Sequence variants of a minibinder against ATP synthase subunit delta

The target was ATP synthase subunit delta from Chloroflexota.

Target sequence: MALSARRYAQALFLIAEENGDRDQWLADLEVLASSSRNPDFIAFIDSPKIENVKKIEVLKEAFSKSISDLALNLVSLLATRNYVASLSSIADAFQELVDSEKGVERAEIVSAVKLTDGQEKGVVDKLTQMVGKELSVTTYVDESILGGYLARVGDRLLDGSVKTQLEDMRRELLRGA

Starting binder sequence: SEEAEKERRLEKLHKEFLKKLRKIRRRVRKEGREKGLSKEETDIRIAAQSNELFQDMYPEEDQIEALPSLLQFLAEDED

Modelled complex:
Amino acid sequence: MALSARRYAQALFLIAEENGDRDQWLADLEVLASSSRNPDFIAFIDSPKIENVKKIEVLKEAFSKSISDLALNLVSLLATRNYVASLSSIADAFQELVDSEKGVERAEIVSAVKLTDGQEKGVVDKLTQMVGKELSVTTYVDESILGGYLARVGDRLLDGSVKTQLEDMRRELLRGA
Amino acid sequence: SEEAEKERRLEKLHKEFLKKLRKIRRRVRKEGREKGLSKEETDIRIAAQSNELFQDMYPEEDQIEALPSLLQFLAEDED
């Protein structure tokens, strides 16, 4: 049984803490994860029929100028294990460890129209006050929202859409009747 | 103390692992000089053999603790 992506990320996080190079690891893992989404590359590099020397040679040609020596050694080991396809999962898990250490929560904001920078900042500031933690925010546009926004932080949901505001008003009127 | 005994076993295993890694590096560098291989070619062979030793020597449940040592060893340029 191969190590899980989370266990790899934990080991890399310890290295990053010891060396003070966490941002370098994030950058390197993103480069590697982007490449691991290419199915032709993965079919070659994770094939048990290709000699490990050849796999490492190809990886050095592809990445030696783009990533650190430590990251190159990681992907070379994963290739020896036929496990390079897991790089995207490892990168995600490493990002989660970094976010957790900073006290950063992931947040998604869905809005009916694209938010201006000022509008986005206002929503982020409100979410930050509600959660008490710094947020890593991703935004999307979804026209089915009547206006305002829908935000999710962890398992919490903040619905500032006009649709929800109208439904809340309807519930109050029916309750009062 | 089961945890203390496990820690002692892993510590001994790590020492033996690093000793074997240094032997691989010295042997492969010697062979590379004799064959006229570039530093890059020699380092690729060291990495391949070192990665295989890592997989052979450690059960999967123990590999996470040795992973940093392997990656750092391969990044070093020492004899």
């Amino acid at each position: 049984m191969a190590l899980s992506a989370r266990r790899y990320a934990q080991a890399l996080f310890l290295i990053a803490e010891e060396n003070g190079d966490r941002d370098q690891w994030l950058a390197d893992l993103e480069v590697l994860a982007s490449s691991s989404r290419n199915p032709d590359f993965i079919a070659f590099i994770d094939s048990p029929k290709i000699e490990n020397v050849k796999k490492i040679e190809v990886l050095k040609e592809a990445f030696s100028k783009s990533i650190s020596d430590l990251a190159l050694n990681l992907v070379s080991l994963l290739a020896t294990r036929n496990y390079v396809a897991s790089l995207s999962s490892i990168a995600d898990a490493f990002q989660e460890l970094v976010d957790s250490e900073k006290g950063v929560e992931r947040a998604e904001i869905v809005s009916a129209v694209k938010l201006t920078d000022g509008q986005e900042k206002g929503v982020v500031d409100k979410l930050t006050q509600m959660v008490g933690k710094e947020l890593s925010v991703t935004t999307y546009v979804d026209e089915s929202i009547l206006g305002g926004y829908l935000a999710r932080v962890g398992d919490r949901l903040l619905d500032g859409s006009v649709k929800t505001q109208l439904e809340d008003m309807r519930r109050e009127l029916l309750r009062g009747a | 103390s089961e945890e203390a005994e496990k820690e002692r076993r892993l510590e001994k295993l790590h020492k033996e692992f690093l000793k074997k890694l240094r032997k691989i590096r010295r042997r492969v560098r010697k062979e590379g000089r004799e064959k006229g291989l570039s530093k890059e070619e020699t380092d690729i062979r060291i990495a391949a053999q070192s990665n295989e030793l890592f997989q052979d020597m450690y059960p999967e449940e123990d590999q996470i603790e040795a992973l940093p040592s392997l990656l750092q060893f391969l990044a070093e340029d020492e004899d």

All structures and effects described here were computed by a prediction model rather than measured, and real binding may differ.

Round 1 made I64E in the starting design, which served as the template, meaning the best design so far. After this change, the binder showed a large loss in predicted affinity. Binder I64, in helix 3, had rested against target R7 and A11, and the variant could not be placed reliably. Loss of nonpolar contact may have mattered in this template, although glutamate could in principle pair with the arginine.

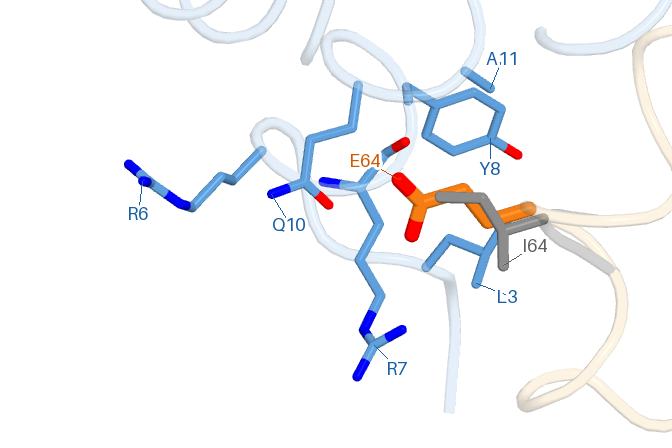
I64E overlaid on the template pose, with the old side chain in gray, the new one in orange and target residues, including R7 and A11, in blue. In every panel, a dashed line is a polar contact in that particular model; the text counts only contacts that most of the models share.

In round 2, L71Q was predicted to be strongly detrimental to binding. Binder L71, in helix 3, had packed against target N73 and L74 and hydrogen-bonded to N73 through its backbone. The variant gave no dependable complex. Since glutamine retains the backbone groups, the likelier cause was a polar amide replacing hydrophobic packing.

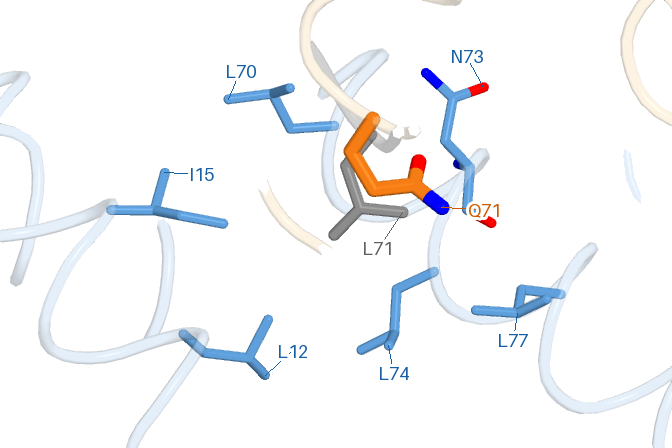
L71Q overlaid on the template pose, near target L70, N73 and L74.

Round 3 introduced P68T, and modeled binding deteriorated sharply relative to the template. Binder P68, in helix 3, had contacted target I15, whereas the variant had no well-defined position on the target. The proline ring may have supplied a compact nonpolar contact or a local helix shape that threonine could not reproduce.

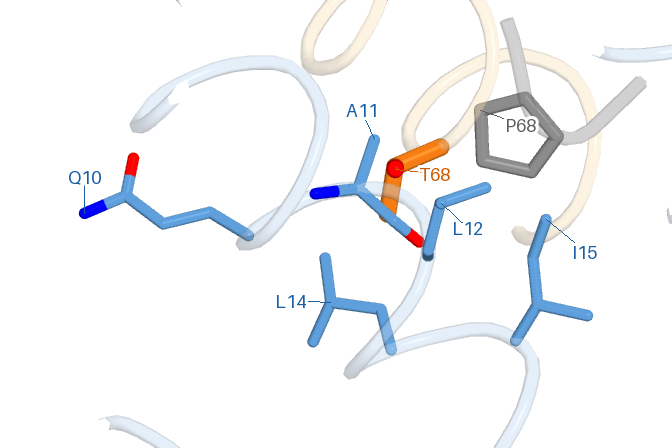
P68T overlaid on the template pose, near target A11 and I15.

When E52Q/Q55K/L71H was modeled in round 4, the complex was greatly destabilized and the binder sat differently. In binder helix 2, position 52 lost its hydrogen bond to target N52, and position 55 left target T80 and R81 for a salt bridge with D69. Binder H71 lay against target I56 and S76 instead of N73 and L74. The new contacts apparently did not compensate for the old, but no single change could be blamed.

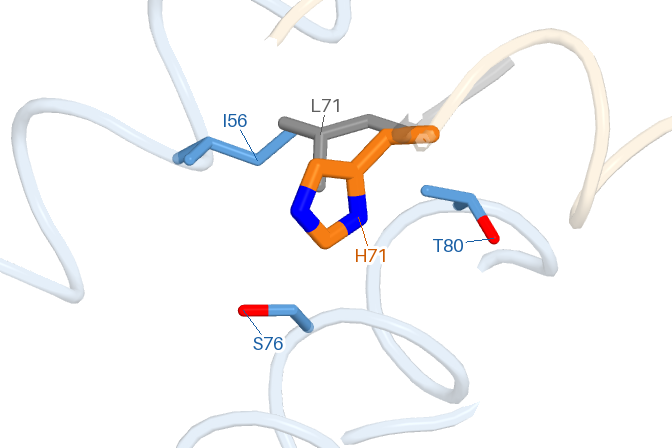
L71H near target I56, S76 and T80, with the template overlaid on the new pose.

In round 5, A48W was predicted to be highly detrimental relative to the template. Binder A48, in helix 2, had fitted against target N52 and V53, and no credible binding mode emerged with tryptophan. A site that accommodated a methyl group probably lacked room for an indole ring.

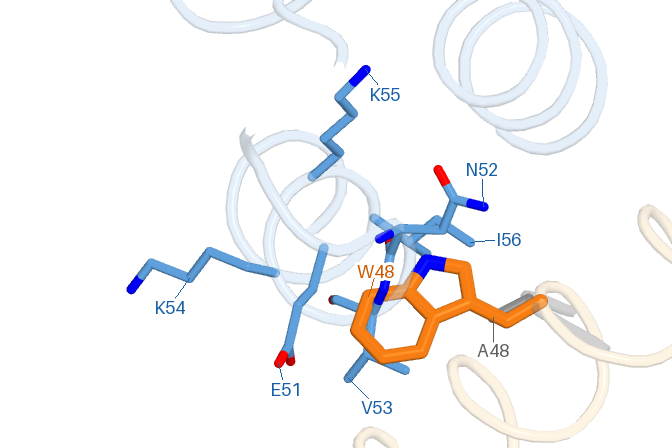
A48W overlaid on the template pose, near target N52, V53 and I56.

In round 6, A48S/L67Q/L70V, within the binding region, strongly disfavored predicted binding. Binder A48 had contacted target N52 and V53, while in helix 3 binder L67 had met target Y8 and A11, and binder L70 had met target L77. The variant's placement was uncertain. Added polarity and a shorter side chain plausibly eroded packing, though their effects were not separated.

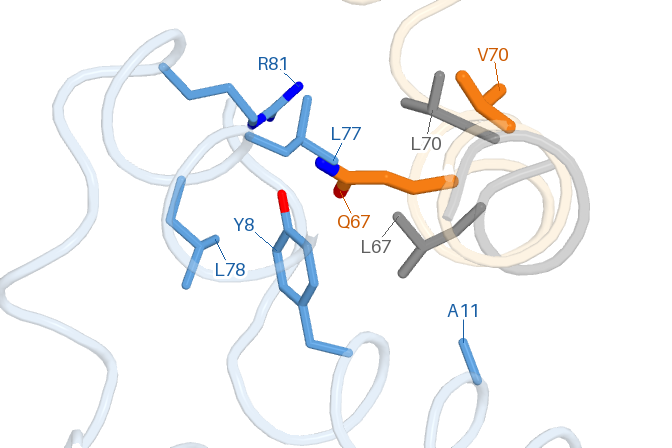
L67Q and L70V overlaid on the template pose, near target Y8, A11 and L77.

After E40M/A48L/E60F in round 7, the binder showed a large drop in expected affinity and had no reliable pose. Binder E40, in helix 2, had only grazed target K60. Binder E60, in helix 3, had contacted target M1 and A2 and hydrogen-bonded to the A2 backbone. Losing that bond, or crowding target N52 and V53 with binder L48, could have accounted for the result.

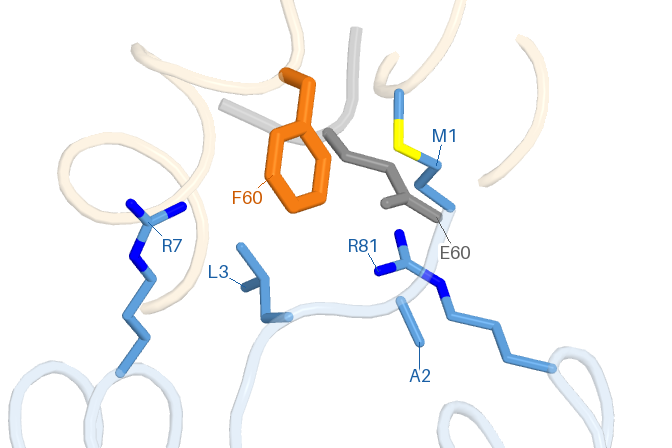
E60F with target M1, A2, L3, R7 and R81.

In round 8, N51Y/I64R/A75L was severely detrimental to computed binding and left the complex poorly defined. Binder N51, in helix 2, had packed against target L77 and T80 and hydrogen-bonded to T80 and the S76 backbone, an arrangement unlikely to suit tyrosine. Arginine at binder position 64 may also have repelled target R7, and leucine added bulk where binder A75, in helix 3, had met target L70.

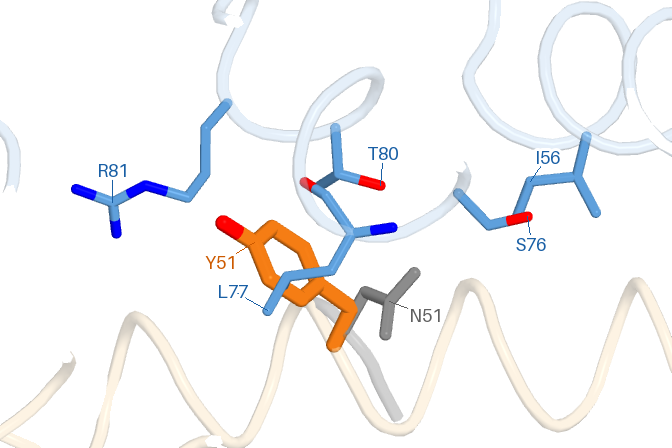
N51Y overlaid on the template pose, near target S76, L77 and T80.

Round 9 introduced Q72Y, and predicted binding improved greatly. Binder Q72, in helix 3, had scarcely reached target N19 and L70. Tyrosine packed against target I15 and L70 and hydrogen-bonded to E18 and N19, suggesting that a ring with a polar tip suited this nonpolar patch and its polar rim. Packing was lost between binder E60 and target A2 and between binder I64 and target A11. The variant became the template.

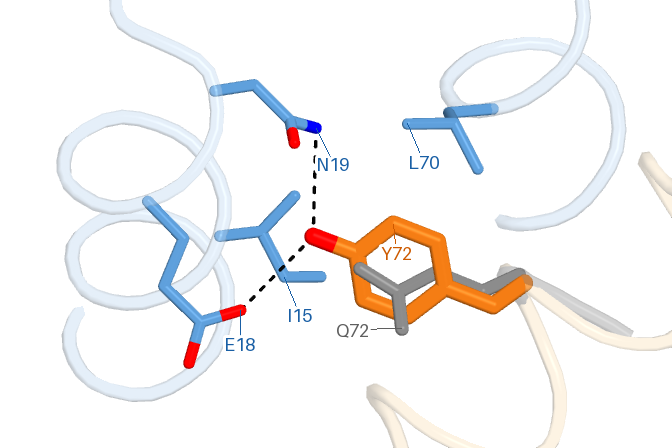
Q72Y with target I15, E18, N19 and L70.

When A48V/Y72M/L74S was modeled in round 10, the complex was markedly destabilized. Binder M72 retained contact with target L70 but lost I15 and the bonds to E18 and N19, and binder position 74, in helix 3, lost its contact with target N73. Binder V48 additionally reached target I56. Binder Q55 replaced N51 in hydrogen bonding to target T80, and binder E52 lost its bond to target N52. Removing the tyrosine probably contributed, given its effect in round 9.

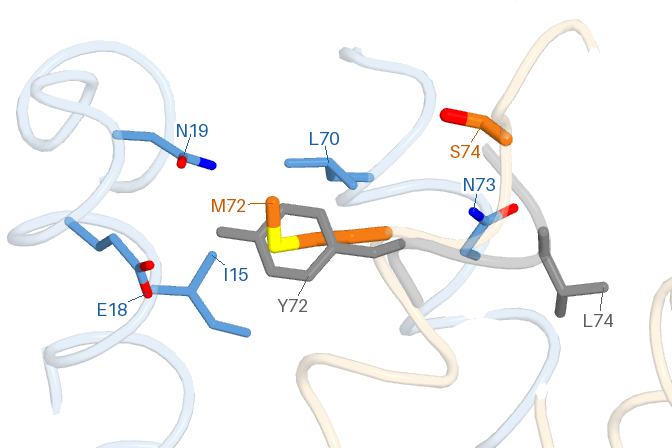
Y72M and L74S with target I15, E18, N19, L70 and N73.

In round 11, A48F/N51S/A75Y was expected to be very unfavorable for binding relative to the template, and no trustworthy pose was obtained. Phenylalanine may have crowded target N52 and V53, while serine may have been too short to replace binder N51 against target L77 and T80. Binder A75 had only brushed target D69, L70 and N73 in this template, leaving the role of its replacement unclear.

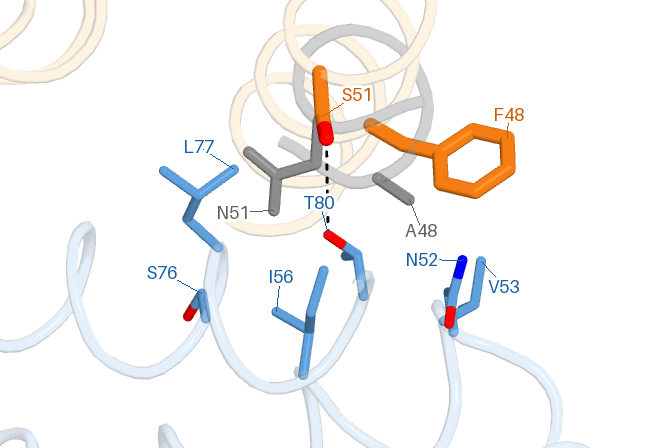
N51S and A48F with target residues including N52, V53, L77 and T80.

In round 12, Q55F, on the binding face of helix 2, favored predicted binding. Phenylalanine kept the contacts with target T80 and R81 and added L77, probably extending the hydrophobic interface. Binder I64 regained contact with target A11, while binder A47 lost target I56 and binder Q63 lost its hydrogen bond to target R81. The change was carried forward with Q72Y.

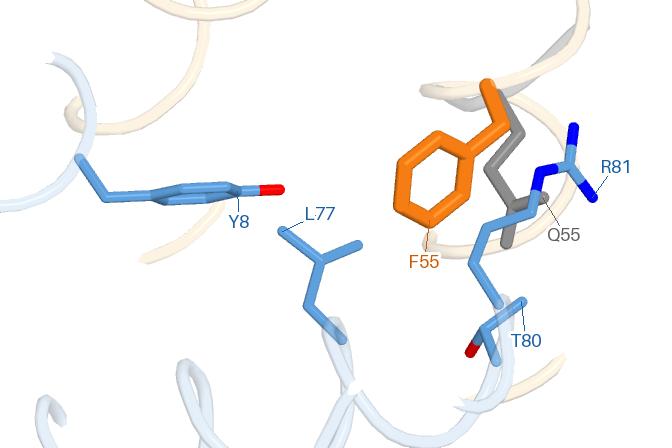
Q55F with target Y8, L77, T80 and R81.

After E16V in round 13, predicted affinity was roughly on a par with the template. Binder position 16 lay in helix 1, where neither glutamate nor valine made a consistent target contact, which likely explained the indifference. The change was not retained.

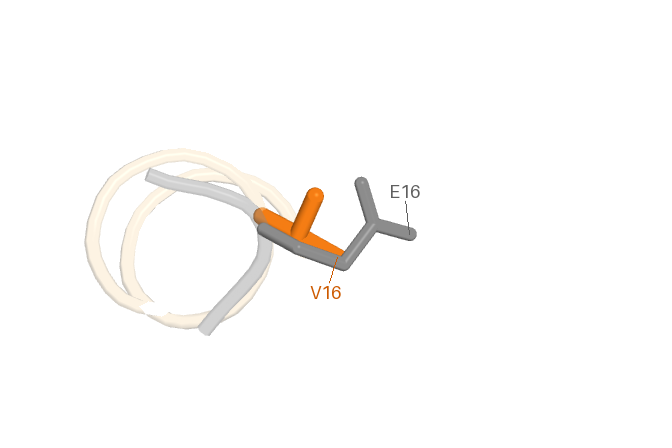
E16V, with no target residue close enough to be drawn.

In round 14, I64E/E65F/E76S was beneficial for modeled binding and gave the next template. Binder E64 packed against target R7 and formed a salt bridge with it, but gave up A11. Binder positions 65, in helix 3, and 76, in a loop, had no persistent target contact before or after. Elsewhere, binder E52 and D56 gained salt bridges to target R81, binder E60 met target L3, and binder N51 lost its bond to the target S76 backbone. Charge pairing plausibly helped, but I64E alone had fared far worse in round 1. Its effect therefore seemed to depend on the intervening or accompanying changes.

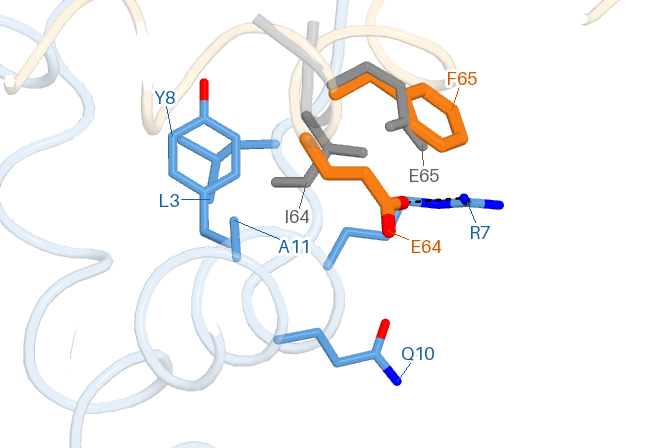
I64E and E65F with target L3, R7, Y8, Q10 and A11.

Round 15 introduced A75T, and computed binding remained essentially unchanged. Threonine packed against target D69 and L70, which alanine had only skimmed. The added contact, at the end of binder helix 3, appeared to contribute little, and the template was kept.

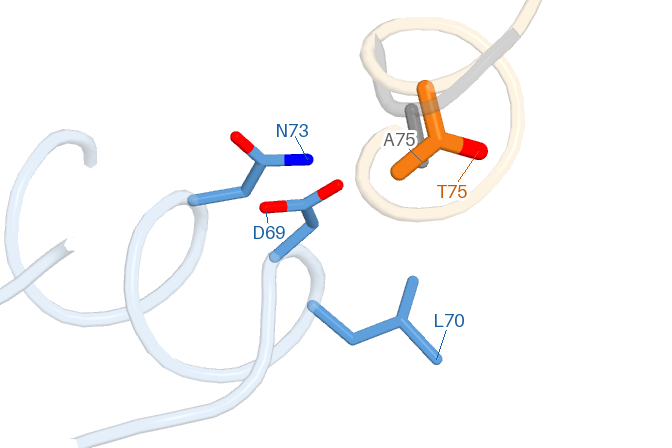
A75T with target D69, L70 and N73.

When I44L/N51M/Y72D was modeled in round 16, the complex was heavily destabilized and no clear pose remained. Binder I44, in helix 2, had lain against target V53, I56, E57 and K60, and binder N51 against target L77 and T80, and both replacements altered side-chain shape. Aspartate removed the ring of binder Y72 from target I15 and L70 and would have brought a negative charge near target E18. That was a plausible cause, though it was not tested alone.

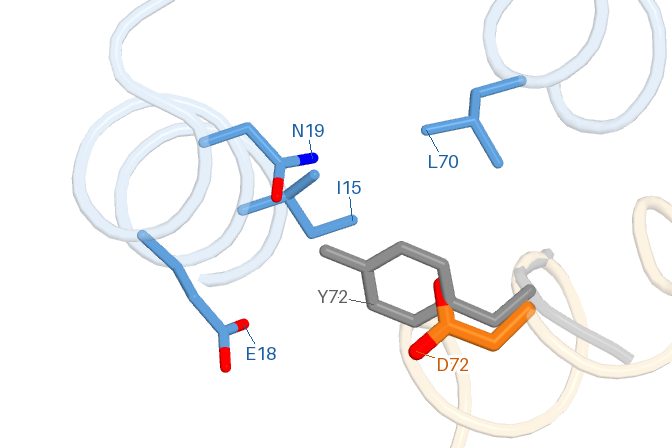
Y72D overlaid on the template pose, near target I15, E18, N19 and L70.

In round 17, E64D was predicted to be about neutral relative to the template. Aspartate preserved both the packing and the salt bridge with target R7, suggesting that either acidic side chain was long enough. The template kept its glutamate.

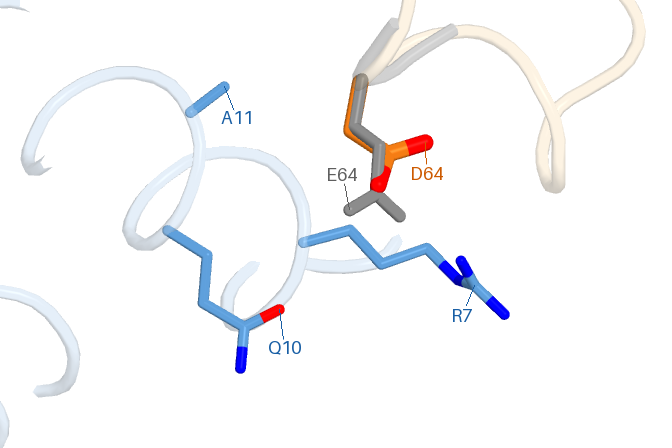
E64D with target R7, Q10 and A11.

The best design overall came from round 14 and carried Q55F/I64E/E65F/Q72Y/E76S. It was predicted to bind far better than the starting design, with a confidently modeled interface.

Final binder sequence: SEEAEKERRLEKLHKEFLKKLRKIRRRVRKEGREKGLSKEETDIRIAAQSNELFFDMYPEEDQEFALPSLLYFLASDED

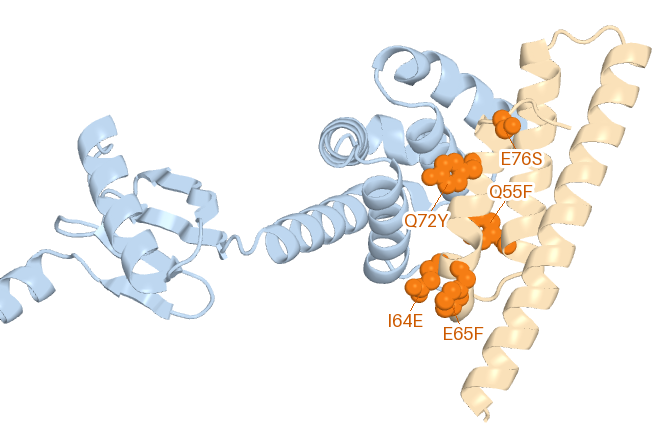
The whole final complex, with the target in pale blue, the binder in pale orange and side chains that differ from the start as orange spheres.

The predictions favored a largely hydrophobic face across binder helices 2 and 3. In helix 2, I44 covered target V53 and I56, while binder N51, F54 and F55 gathered around target L77. In helix 3, L67 and P68 covered target Y8, A11 and I15, and the leucines at binder positions 70, 71 and 74 met target N73, L74 and L77. The gains traceable to single changes were both aromatic: tyrosine at binder position 72, which combined packing with hydrogen bonds to target E18 and N19, and phenylalanine at position 55. Acidic residues complemented this face, with binder E52 and D56 pairing with target R81, and glutamate or aspartate at binder position 64 with target R7.

The predictions disfavored polar replacements at binder P68 and L71, tryptophan at position 48, and I64E on its own in the starting design. Every variant that replaced binder A48, N51 or Y72 also fared far worse, although mostly alongside other changes, which supported keeping alanine, asparagine and tyrosine there. A change away from the interface at binder position 16, or a little extra contact at position 75, offered no clear predicted benefit.